User: The target is the bacterial transcriptional regulatory protein SrrA: MRRNHSPVSDVLKFRDLTIDPHEFRVLKGDEEVHLLPKEFRLLEFLVRHPNQVFSAEELLASVWESDTDALLDTVRGHVTRLRKKLDSEGMSSIIATVYGVGYKLGPDNA
The starting nanobody is: QVQLVESGGGLVQVGGSLRLSCVVSGSISSDTLYGWYRQAPGKRREMVADIWDDGHTRYAGSVKGRFTISRDNAKKTSYLQMNNVKPEDTGVYYCRLHSDRTYWGQGTQVTVSS

Predicted starting complex, target first:
Amino acid sequence: MRRNHSPVSDVLKFRDLTIDPHEFRVLKGDEEVHLLPKEFRLLEFLVRHPNQVFSAEELLASVWESDTDALLDTVRGHVTRLRKKLDSEGMSSIIATVYGVGYKLGPDNA
Amino acid sequence: QVQLVESGGGLVQVGGSLRLSCVVSGSISSDTLYGWYRQAPGKRREMVADIWDDGHTRYAGSVKGRFTISRDNAKKTSYLQMNNVKPEDTGVYYCRLHSDRTYWGQGTQVTVSS
């Protein structure tokens, strides 16, 4: 038997972040940062689509699917929280706002 | 204060079915992710299935098509329906809740016998 791979838990990397969907765990450098479930889901979604811009409506549909209580402000709030938890001083945000359009994953080396 | 209690483990014949339950006591947020993990002797713990508050699910490839995770939000309970079990499914099954913190149950033994 070769190495066993979980089909749902490929580790993702972006800047100093290590994202483990299997354990729902994010490391910033060597330190774990706890994300709420929808914060994690939003981060993972953007990291898996690194060159795409998503409107708040598209993010709501993709990440909050059946949640009838979620609003466009919910997306903005989660983006704000992710930035607060994961941005580094002296670097551009991990999530870029494309004014008038929506959000995208920030540059990997910025 | 928050506790997860698994139940429903035990002995099951190859090809049989078993249903695990995980009941959460204490106060939890609405943004929750339930998971089931398992650990066989001498192996690392592996993800089996998870289910989000909106019903979205994920499964390990080794159990896809055989196991079904579900949740009852009113009862704060997660279920793992295990069908067509195989000897490789033997292990201790752990319920996990990810919310404001990560919580783990103590585990329930599942043994698949021929």
């Amino acid at each position: 038997m070769r190495r066993n791979h979980s089909p749902v838990s490929d580790v993702l990397k972006f800047r100093d972040l290590t994202i483990d969907p299997h354990e729902f765990r994010v490391l910033k450098g060597d330190e774990e940062v706890h994300l709420l479930p929808k914060e994690f889901r939003l981060l993972e979604f953007l990291v898996r689509h690194p060159n795409q811009v998503f409107s708040a409506e598209e993010l709501l549909a993709s990440v909050w699917e059946s949640d009838t209580d979620a609003l466009l402000d919910t997306v903005r709030g989660h983006v704000t929280r992710l930035r607060k938890k994961l941005d580094s001083e002296g670097m551009s945000s991990i999530i870029a706002t494309v004014y008038g359009v929506g959000y995208k994953l920030g540059p990997d080396n910025a | 204060q928050v506790q997860l209690v698994e139940s429903g483990g035990g002995l099951v014949q190859v090809g049989g079915s078993l249903r695990l339950s995980c009941v959460v006591s204490g106060s939890i947020s609405s943004d929750t992710l339930y998971g089931w993990y398992r650990q066989a002797p001498g192996k690392r713990r592996e993800m089996v299935a998870d289910i989000w508050d909106d019903g979205h699910t994920r499964y390990a490839g080794s159990v896809k098509g055989r196991f079904t995770i579900s949740r009852d939000n009113a009862k704060k309970t997660s279920y793992l329906q295990m069908n067509n079990v195989k000897p490789e499914d033997t292990g201790v099954y752990y319920c996990r809740l990810h919310s404001d913190r990560t919580y783990w149950g103590q585990g329930t033994q599942v043994t698949v016998s021929s």
Where do they meet?

Expert: The site runs from the target's P21, H22 and E23 to the strand residue F24, across the H34 loop, and onto a helix carrying P37, K38, R41 and E44, with E65 nearby. The binder covers F24 and P37 with L33 and W52, and faces K38 and R41 with aspartates. Its numbering is sequential, not an antibody scheme. All structures and binding effects here are predictions, not measurements, and may be mistaken.

User: With the starting design as the reference, the first trial is T32->N/L33->E/H56->S/T102->I. The binder's L33 rests on the target's F24 and P37, and H56 on R41. T32 grazes P37, and T102 grazes H34.

Expert: It ranks far lower, with no reliable placement on the target. A charge in place of leucine against nonpolar F24 and P37 is a plausible cause, though no edit is isolated.

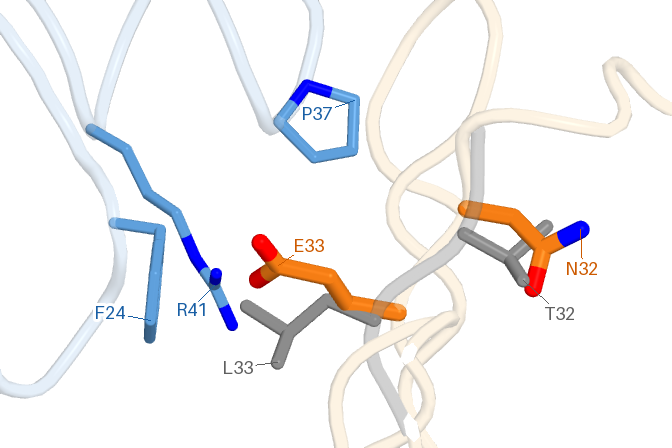
L33->E and T32->N near the target's F24, P37 and R41, with old side chains gray, new ones orange and target residues blue. These views use one predicted model apiece and draw its polar contacts as dashes; the text goes by what most predictions agree on, which may be fewer bonds.

User: What about R58->K? This CDR2 arginine lies against the target's F24 and forms a salt bridge with E44.

Expert: Predicted affinity is much lower, and the binding geometry becomes uncertain. Lysine keeps the charge, so arginine's reach and flat, hydrogen-bonding guanidinium group probably matter.

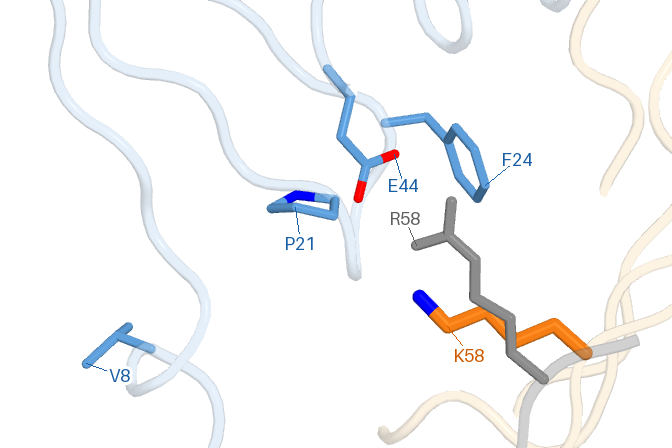
R58->K beside the target's V8, P21, F24 and E44.

User: And R96->K? In CDR3, R96 hydrogen-bonds to the backbone of the target's E23.

Expert: That ranks lower, without a dependable model of the complex. The shorter lysine may struggle to reach the same backbone oxygen.

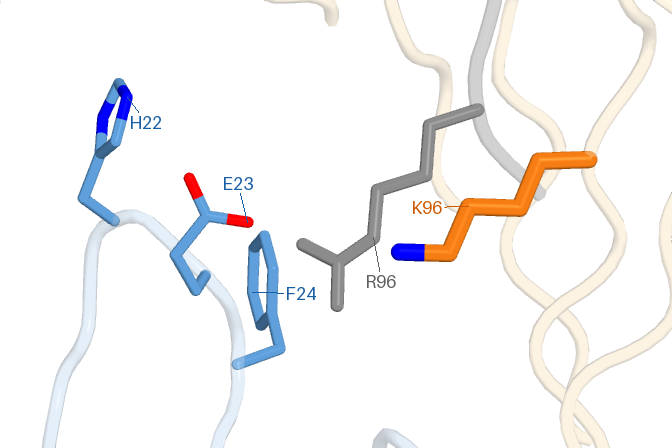
R96->K near the target's H22, E23 and F24.

User: D31 in CDR1 sits against the target's P37 and K38, with a salt bridge to K38 and a hydrogen bond to its backbone. What does D31->E do?

Expert: It ranks about the same, so the reference stays. E31 touches L36, P37 and K38 and hydrogen-bonds to H78, while the binder's D54 picks up the target's S66. These gains may offset the lost bonds to K38.

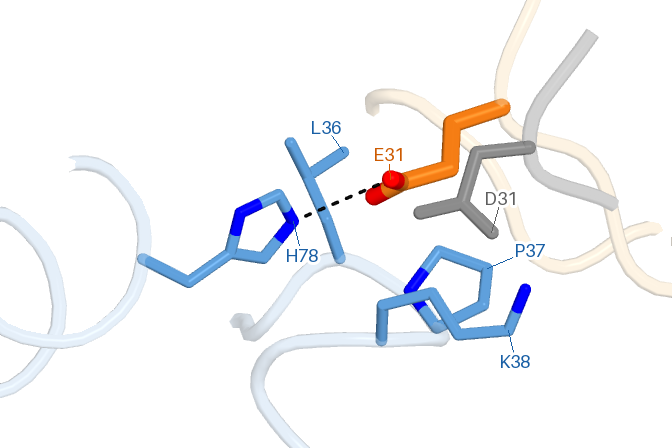
D31->E among the target's L36, P37, K38 and H78.

User: Next is D50->E/Y59->F/H98->N/S99->N. D50 contacts the target's F24, and Y59 brushes V8. H98 lies on H34 and P37 and bonds to the L35 backbone, while S99's backbone bonds to H34.

Expert: The variant ranks much lower and has no trustworthy pose. Losing the histidine ring or crowding F24 with a longer acid could each contribute.

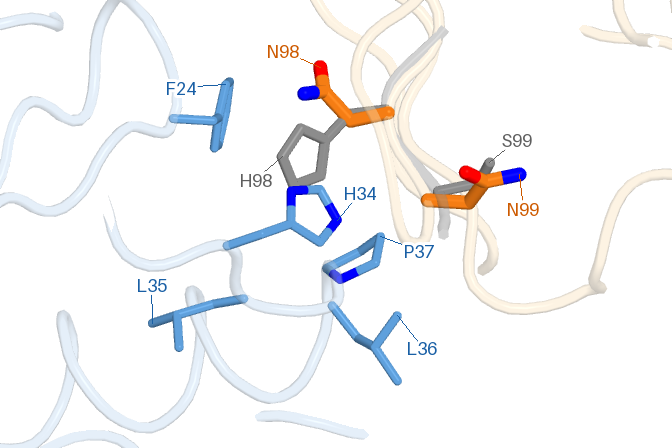
H98->N and S99->N, overlaid on the reference pose, near the target's H34, L35 and P37.

User: How does H56->F/H98->W fare? H56 leans on the target's R41, and H98 on H34 and P37, with its bond to L35.

Expert: Predicted affinity is far lower, and no clear binding mode emerges. Tryptophan may be too bulky there, and phenylalanine cannot hydrogen-bond, but their effects can't be separated.

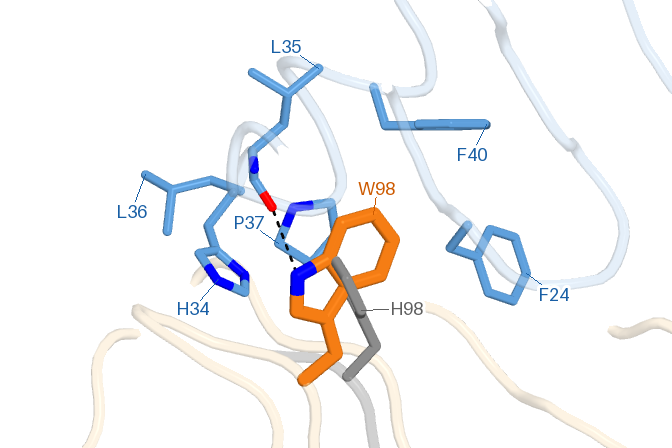
H98->W beside the target's H34, L35, L36 and P37.

User: What of R58->S, at the arginine spanning the target's F24 and E44?

Expert: It ranks far lower, with the binder's position unresolved. Serine is probably too short to cover the ring or reach the glutamate.

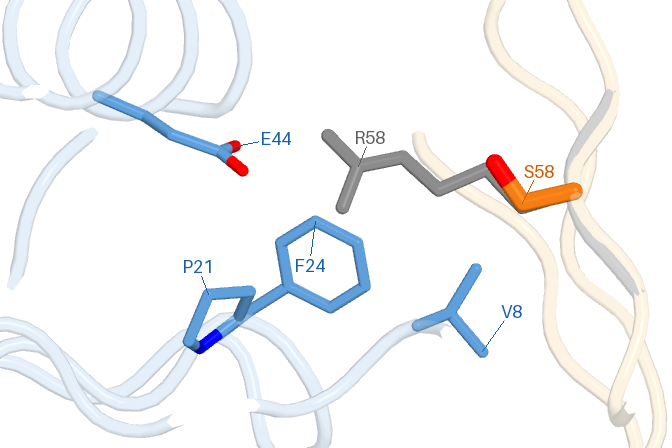
R58->S, overlaid on the reference pose, with the target's P21, F24 and E44.

User: Consider D31->N/L33->M/W52->P/D53->N. Both aspartates pair with the target's K38. L33 and W52 cover F24 and P37, and W52 also meets R41.

Expert: This ranks much lower and yields no convincing complex. It removes both acids facing K38 and a large aromatic surface, and proline may distort CDR2. Any of these could be responsible.

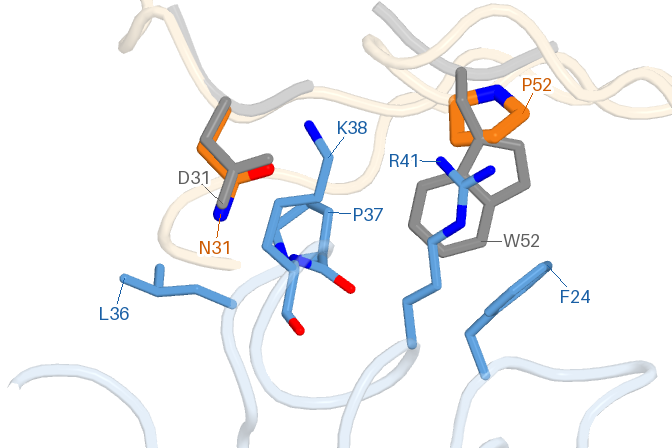
D31->N and W52->P, overlaid on the reference pose, near the target's F24, P37, K38 and R41.

User: And T32->Y/R101->S? T32 only skims the target's P37, and R101 only skims H34.

Expert: Predicted affinity is higher, and this becomes the reference. Both new residues remain marginal, while the binder's R96 now reaches F24. The contacts do not clearly explain the gain or say which edit supplies it.

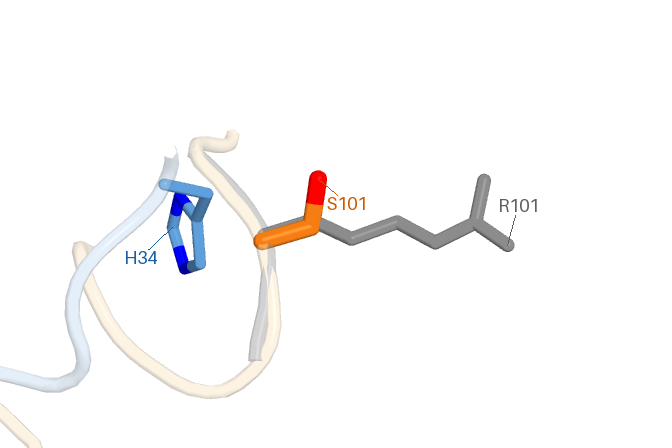
R101->S near the target's H34.

User: Next comes D31->S/Y32->H/D50->L/R58->Y. D31 pairs with the target's K38, Y32 grazes P37, and D50 touches F24. In this reference, R58 contacts V8 and bonds to the P21 backbone.

Expert: The design ranks far lower, its pose undetermined. Replacing R58 is a reasonable suspect given the single edits there, though the D31 charge goes too.

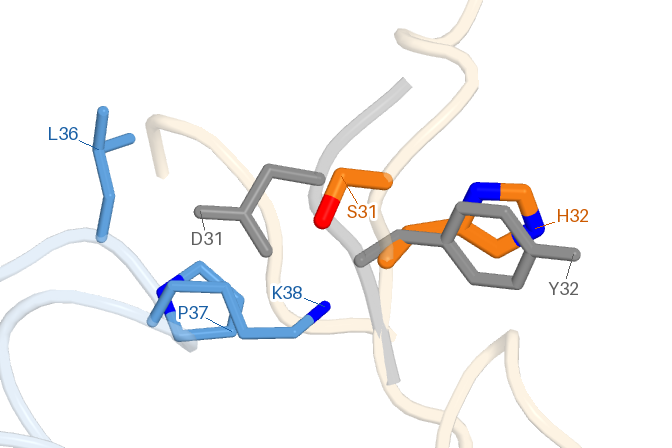
D31->S and Y32->H, overlaid on the reference pose, by the target's L36, P37 and K38.

User: What about D31->R/R58->Q, at the residues holding the target's K38 and the P21 backbone?

Expert: Predicted affinity is much lower, with no credible arrangement of the pair. R31 would put a positive charge beside K38, and glutamine lacks arginine's charge and reach. Both may hurt.

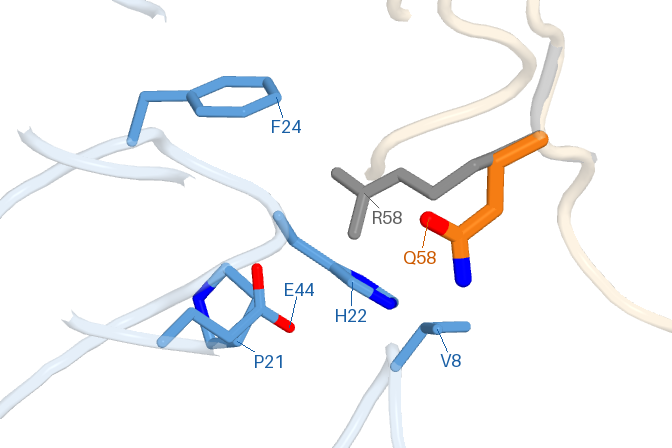
R58->Q, overlaid on the reference pose, near the target's V8, P21, F24 and E44.

User: D54 in CDR2 forms a salt bridge with the target's R41. How does D54->T do?

Expert: It ranks far lower and cannot be placed with confidence. In this background, threonine apparently does not make up for the lost charge pair.

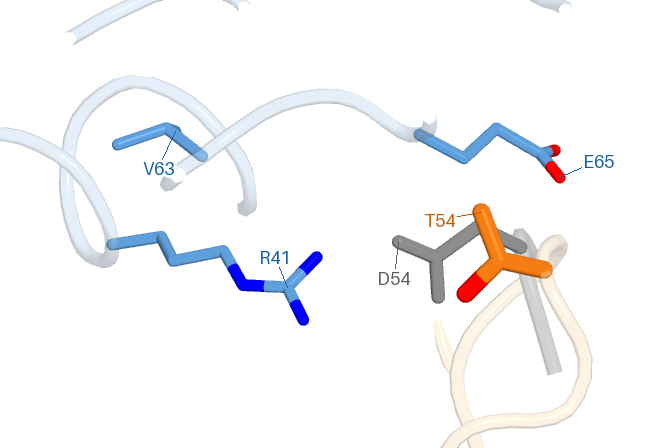
D54->T, overlaid on the reference pose, near the target's R41, V63 and E65.

User: And D50->S, where the aspartate sits against the target's F24?

Expert: This one ranks far higher and becomes the reference. S50 still touches F24, although the binder's R96 no longer does. A small neutral side chain probably avoids the cost of burying a carboxylate against an aromatic ring.

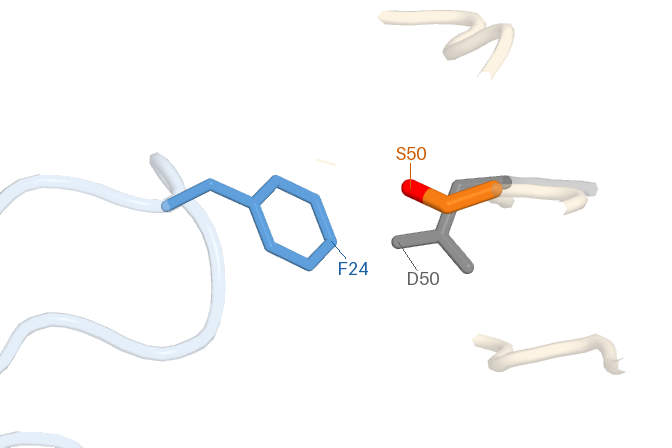
D50->S against the target's F24.

User: What happens with S99->F? S99 bonds to the target's H34 through its backbone.

Expert: Predicted affinity is far lower, and the docking becomes unreliable. A backbone bond needs no particular side chain, so the contacts don't explain this. The rigid ring may disturb CDR3.

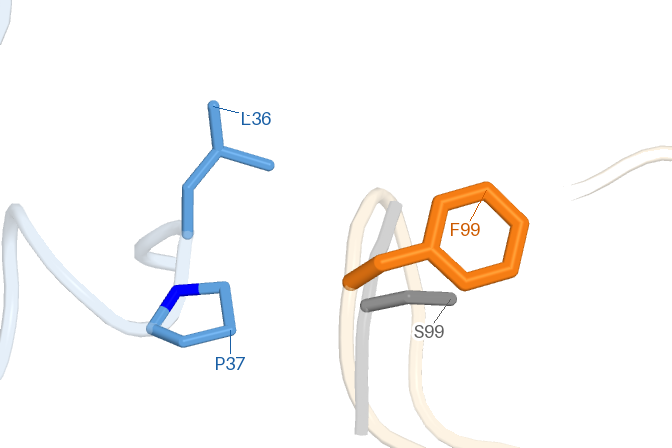
S99->F near the target's L36 and P37.

User: Now take Y32->T/D54->T/H56->S/S99->M. Y32 grazes the target's P37. D54 pairs with R41 but lies near the like-charged E65, H56 rests on R41 and bonds to E65, and S99's backbone holds H34.

Expert: It ranks higher and is the new reference. T54 and S56 each hydrogen-bond to both R41 and E65, and T54 also packs against E65. M99 keeps the backbone bond, T32 stays peripheral, and R58 regains F24.

Hydroxyls can donate and accept hydrogen bonds, which may suit these opposite charges without repelling either. Since D54->T alone ranks far lower in the earlier background, it seems to depend on its neighbors, perhaps S56 or S50. No single edit can be credited.

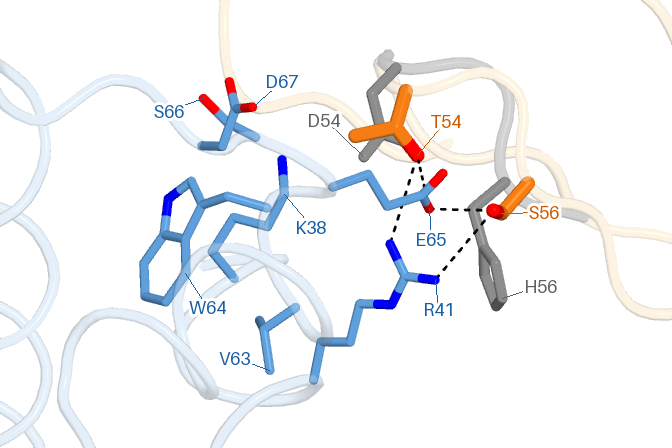
D54->T and H56->S with the target's R41, E65 and surrounding residues.

User: T54 now bonds to the target's R41 and E65. What does T54->V do?

Expert: Predicted affinity is lower. V54 touches E65 and D67 but loses the hydrogen bonds. Valine has nearly threonine's shape, which suggests that the hydroxyl matters.

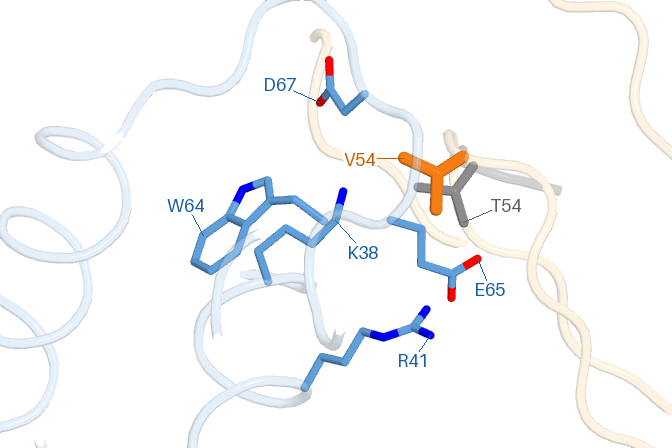
T54->V near the target's R41, E65 and D67.

User: How about D53->N/S101->L? D53 makes a salt bridge with the target's K38, and S101 brushes H34.

Expert: The pair ranks much lower. N53 keeps a hydrogen bond to K38, L101 remains at the margin, and the binder's H98 gains contact with H34. The lost charge pair is the likelier cause, though it is not tested alone.

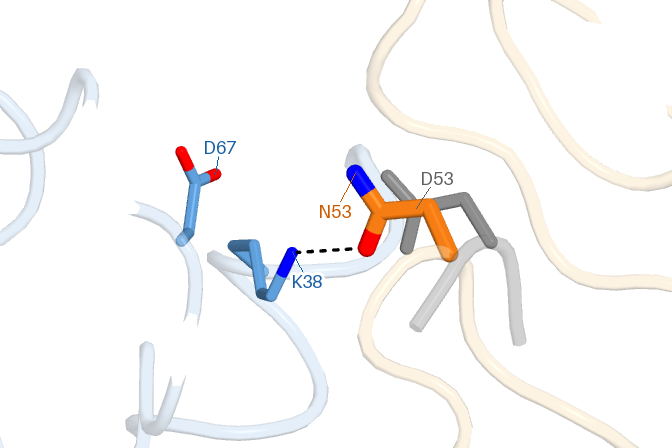
D53->N beside the target's K38 and D67.

User: And T32->L/L33->F/S50->G/D53->F? T32 skims the target's P37, L33 covers F24 and P37, S50 touches F24, and D53 pairs with K38.

Expert: It ranks far lower, with no well-defined complex. K38 loses an acidic partner, and a ring at position 33 may crowd F24, but the causes are entangled.

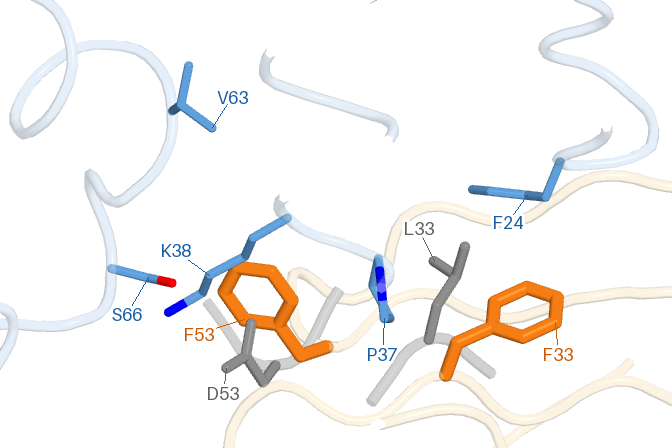
D53->F and L33->F near the target's F24, P37 and K38.

User: What about D53->Q/T54->G/S56->R/S101->N? D53 holds the target's K38, T54 and S56 bond to R41 and E65, and S101 grazes H34.

Expert: Predicted affinity is much lower. Q53, G54 and N101 make only glancing contact. R56 forms a salt bridge with E65 but presses against the like-charged R41. The binder's R58 leaves F24 and nears the target's R48, while H98 gains H34. The new bridge probably cannot repay the lost bonds and added repulsion.

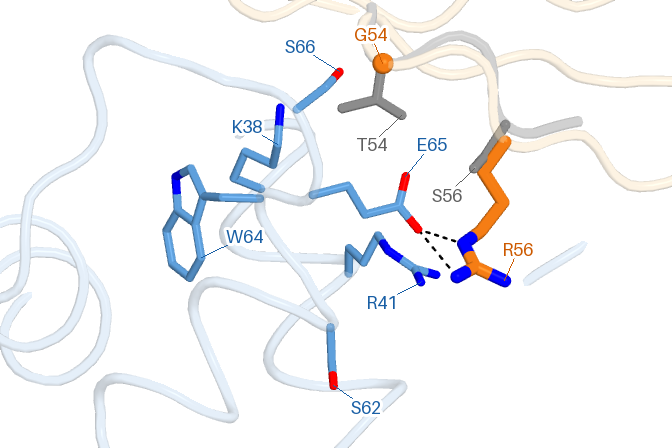
S56->R and T54->G near the target's K38, R41, E65 and S66.

User: Which design is best overall?

Expert: The best carries D50->S/D54->T/H56->S/S99->M/R101->S, with position 32 back to threonine. It ranks far higher than the start, and its modelled interface is confident.
Its sequence is: QVQLVESGGGLVQVGGSLRLSCVVSGSISSDTLYGWYRQAPGKRREMVASIWDTGSTRYAGSVKGRFTISRDNAKKTSYLQMNNVKPEDTGVYYCRLHMDSTYWGQGTQVTVSS

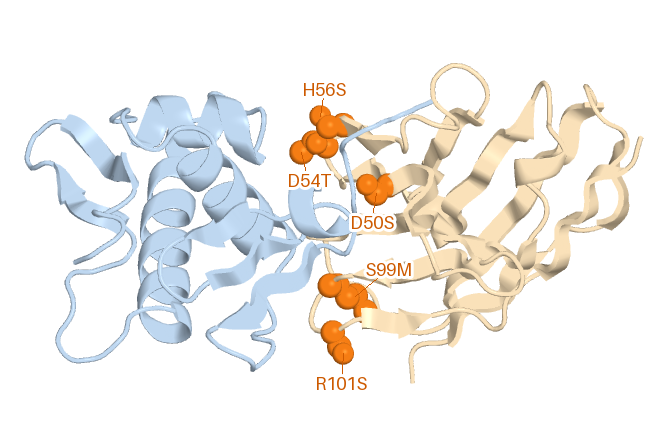
The final complex, with the target pale blue, the binder pale orange and side chains that differ from the start as orange spheres.

User: So what does this target want from a binder?

Expert: The predictions favor covering the target's F24 and P37 with the binder's L33 and W52, beside a small neutral serine at 50, the clearest single gain. They favor acids facing K38: aspartate at 53, and aspartate or glutamate at 31. Toward R41 and E65, they favor hydroxyls at 54 and 56 together, in the S50 background.

Arginine is preferred at 58, reaching P21, F24 and E44, and at 96, bonding to the E23 backbone. H98 and the backbone at 99 and 100 hold the H34 loop, while framework Y37, R45 and M47 meet H22 and E23.

The predictions argue against replacing either arginine even with lysine, putting phenylalanine at 99, or changing 54 to threonine in isolation or to valine. Less certainly, since the evidence comes from combined edits, they discourage neutralizing 53, enlarging 98, and placing positive charges beside the target's K38 or R41.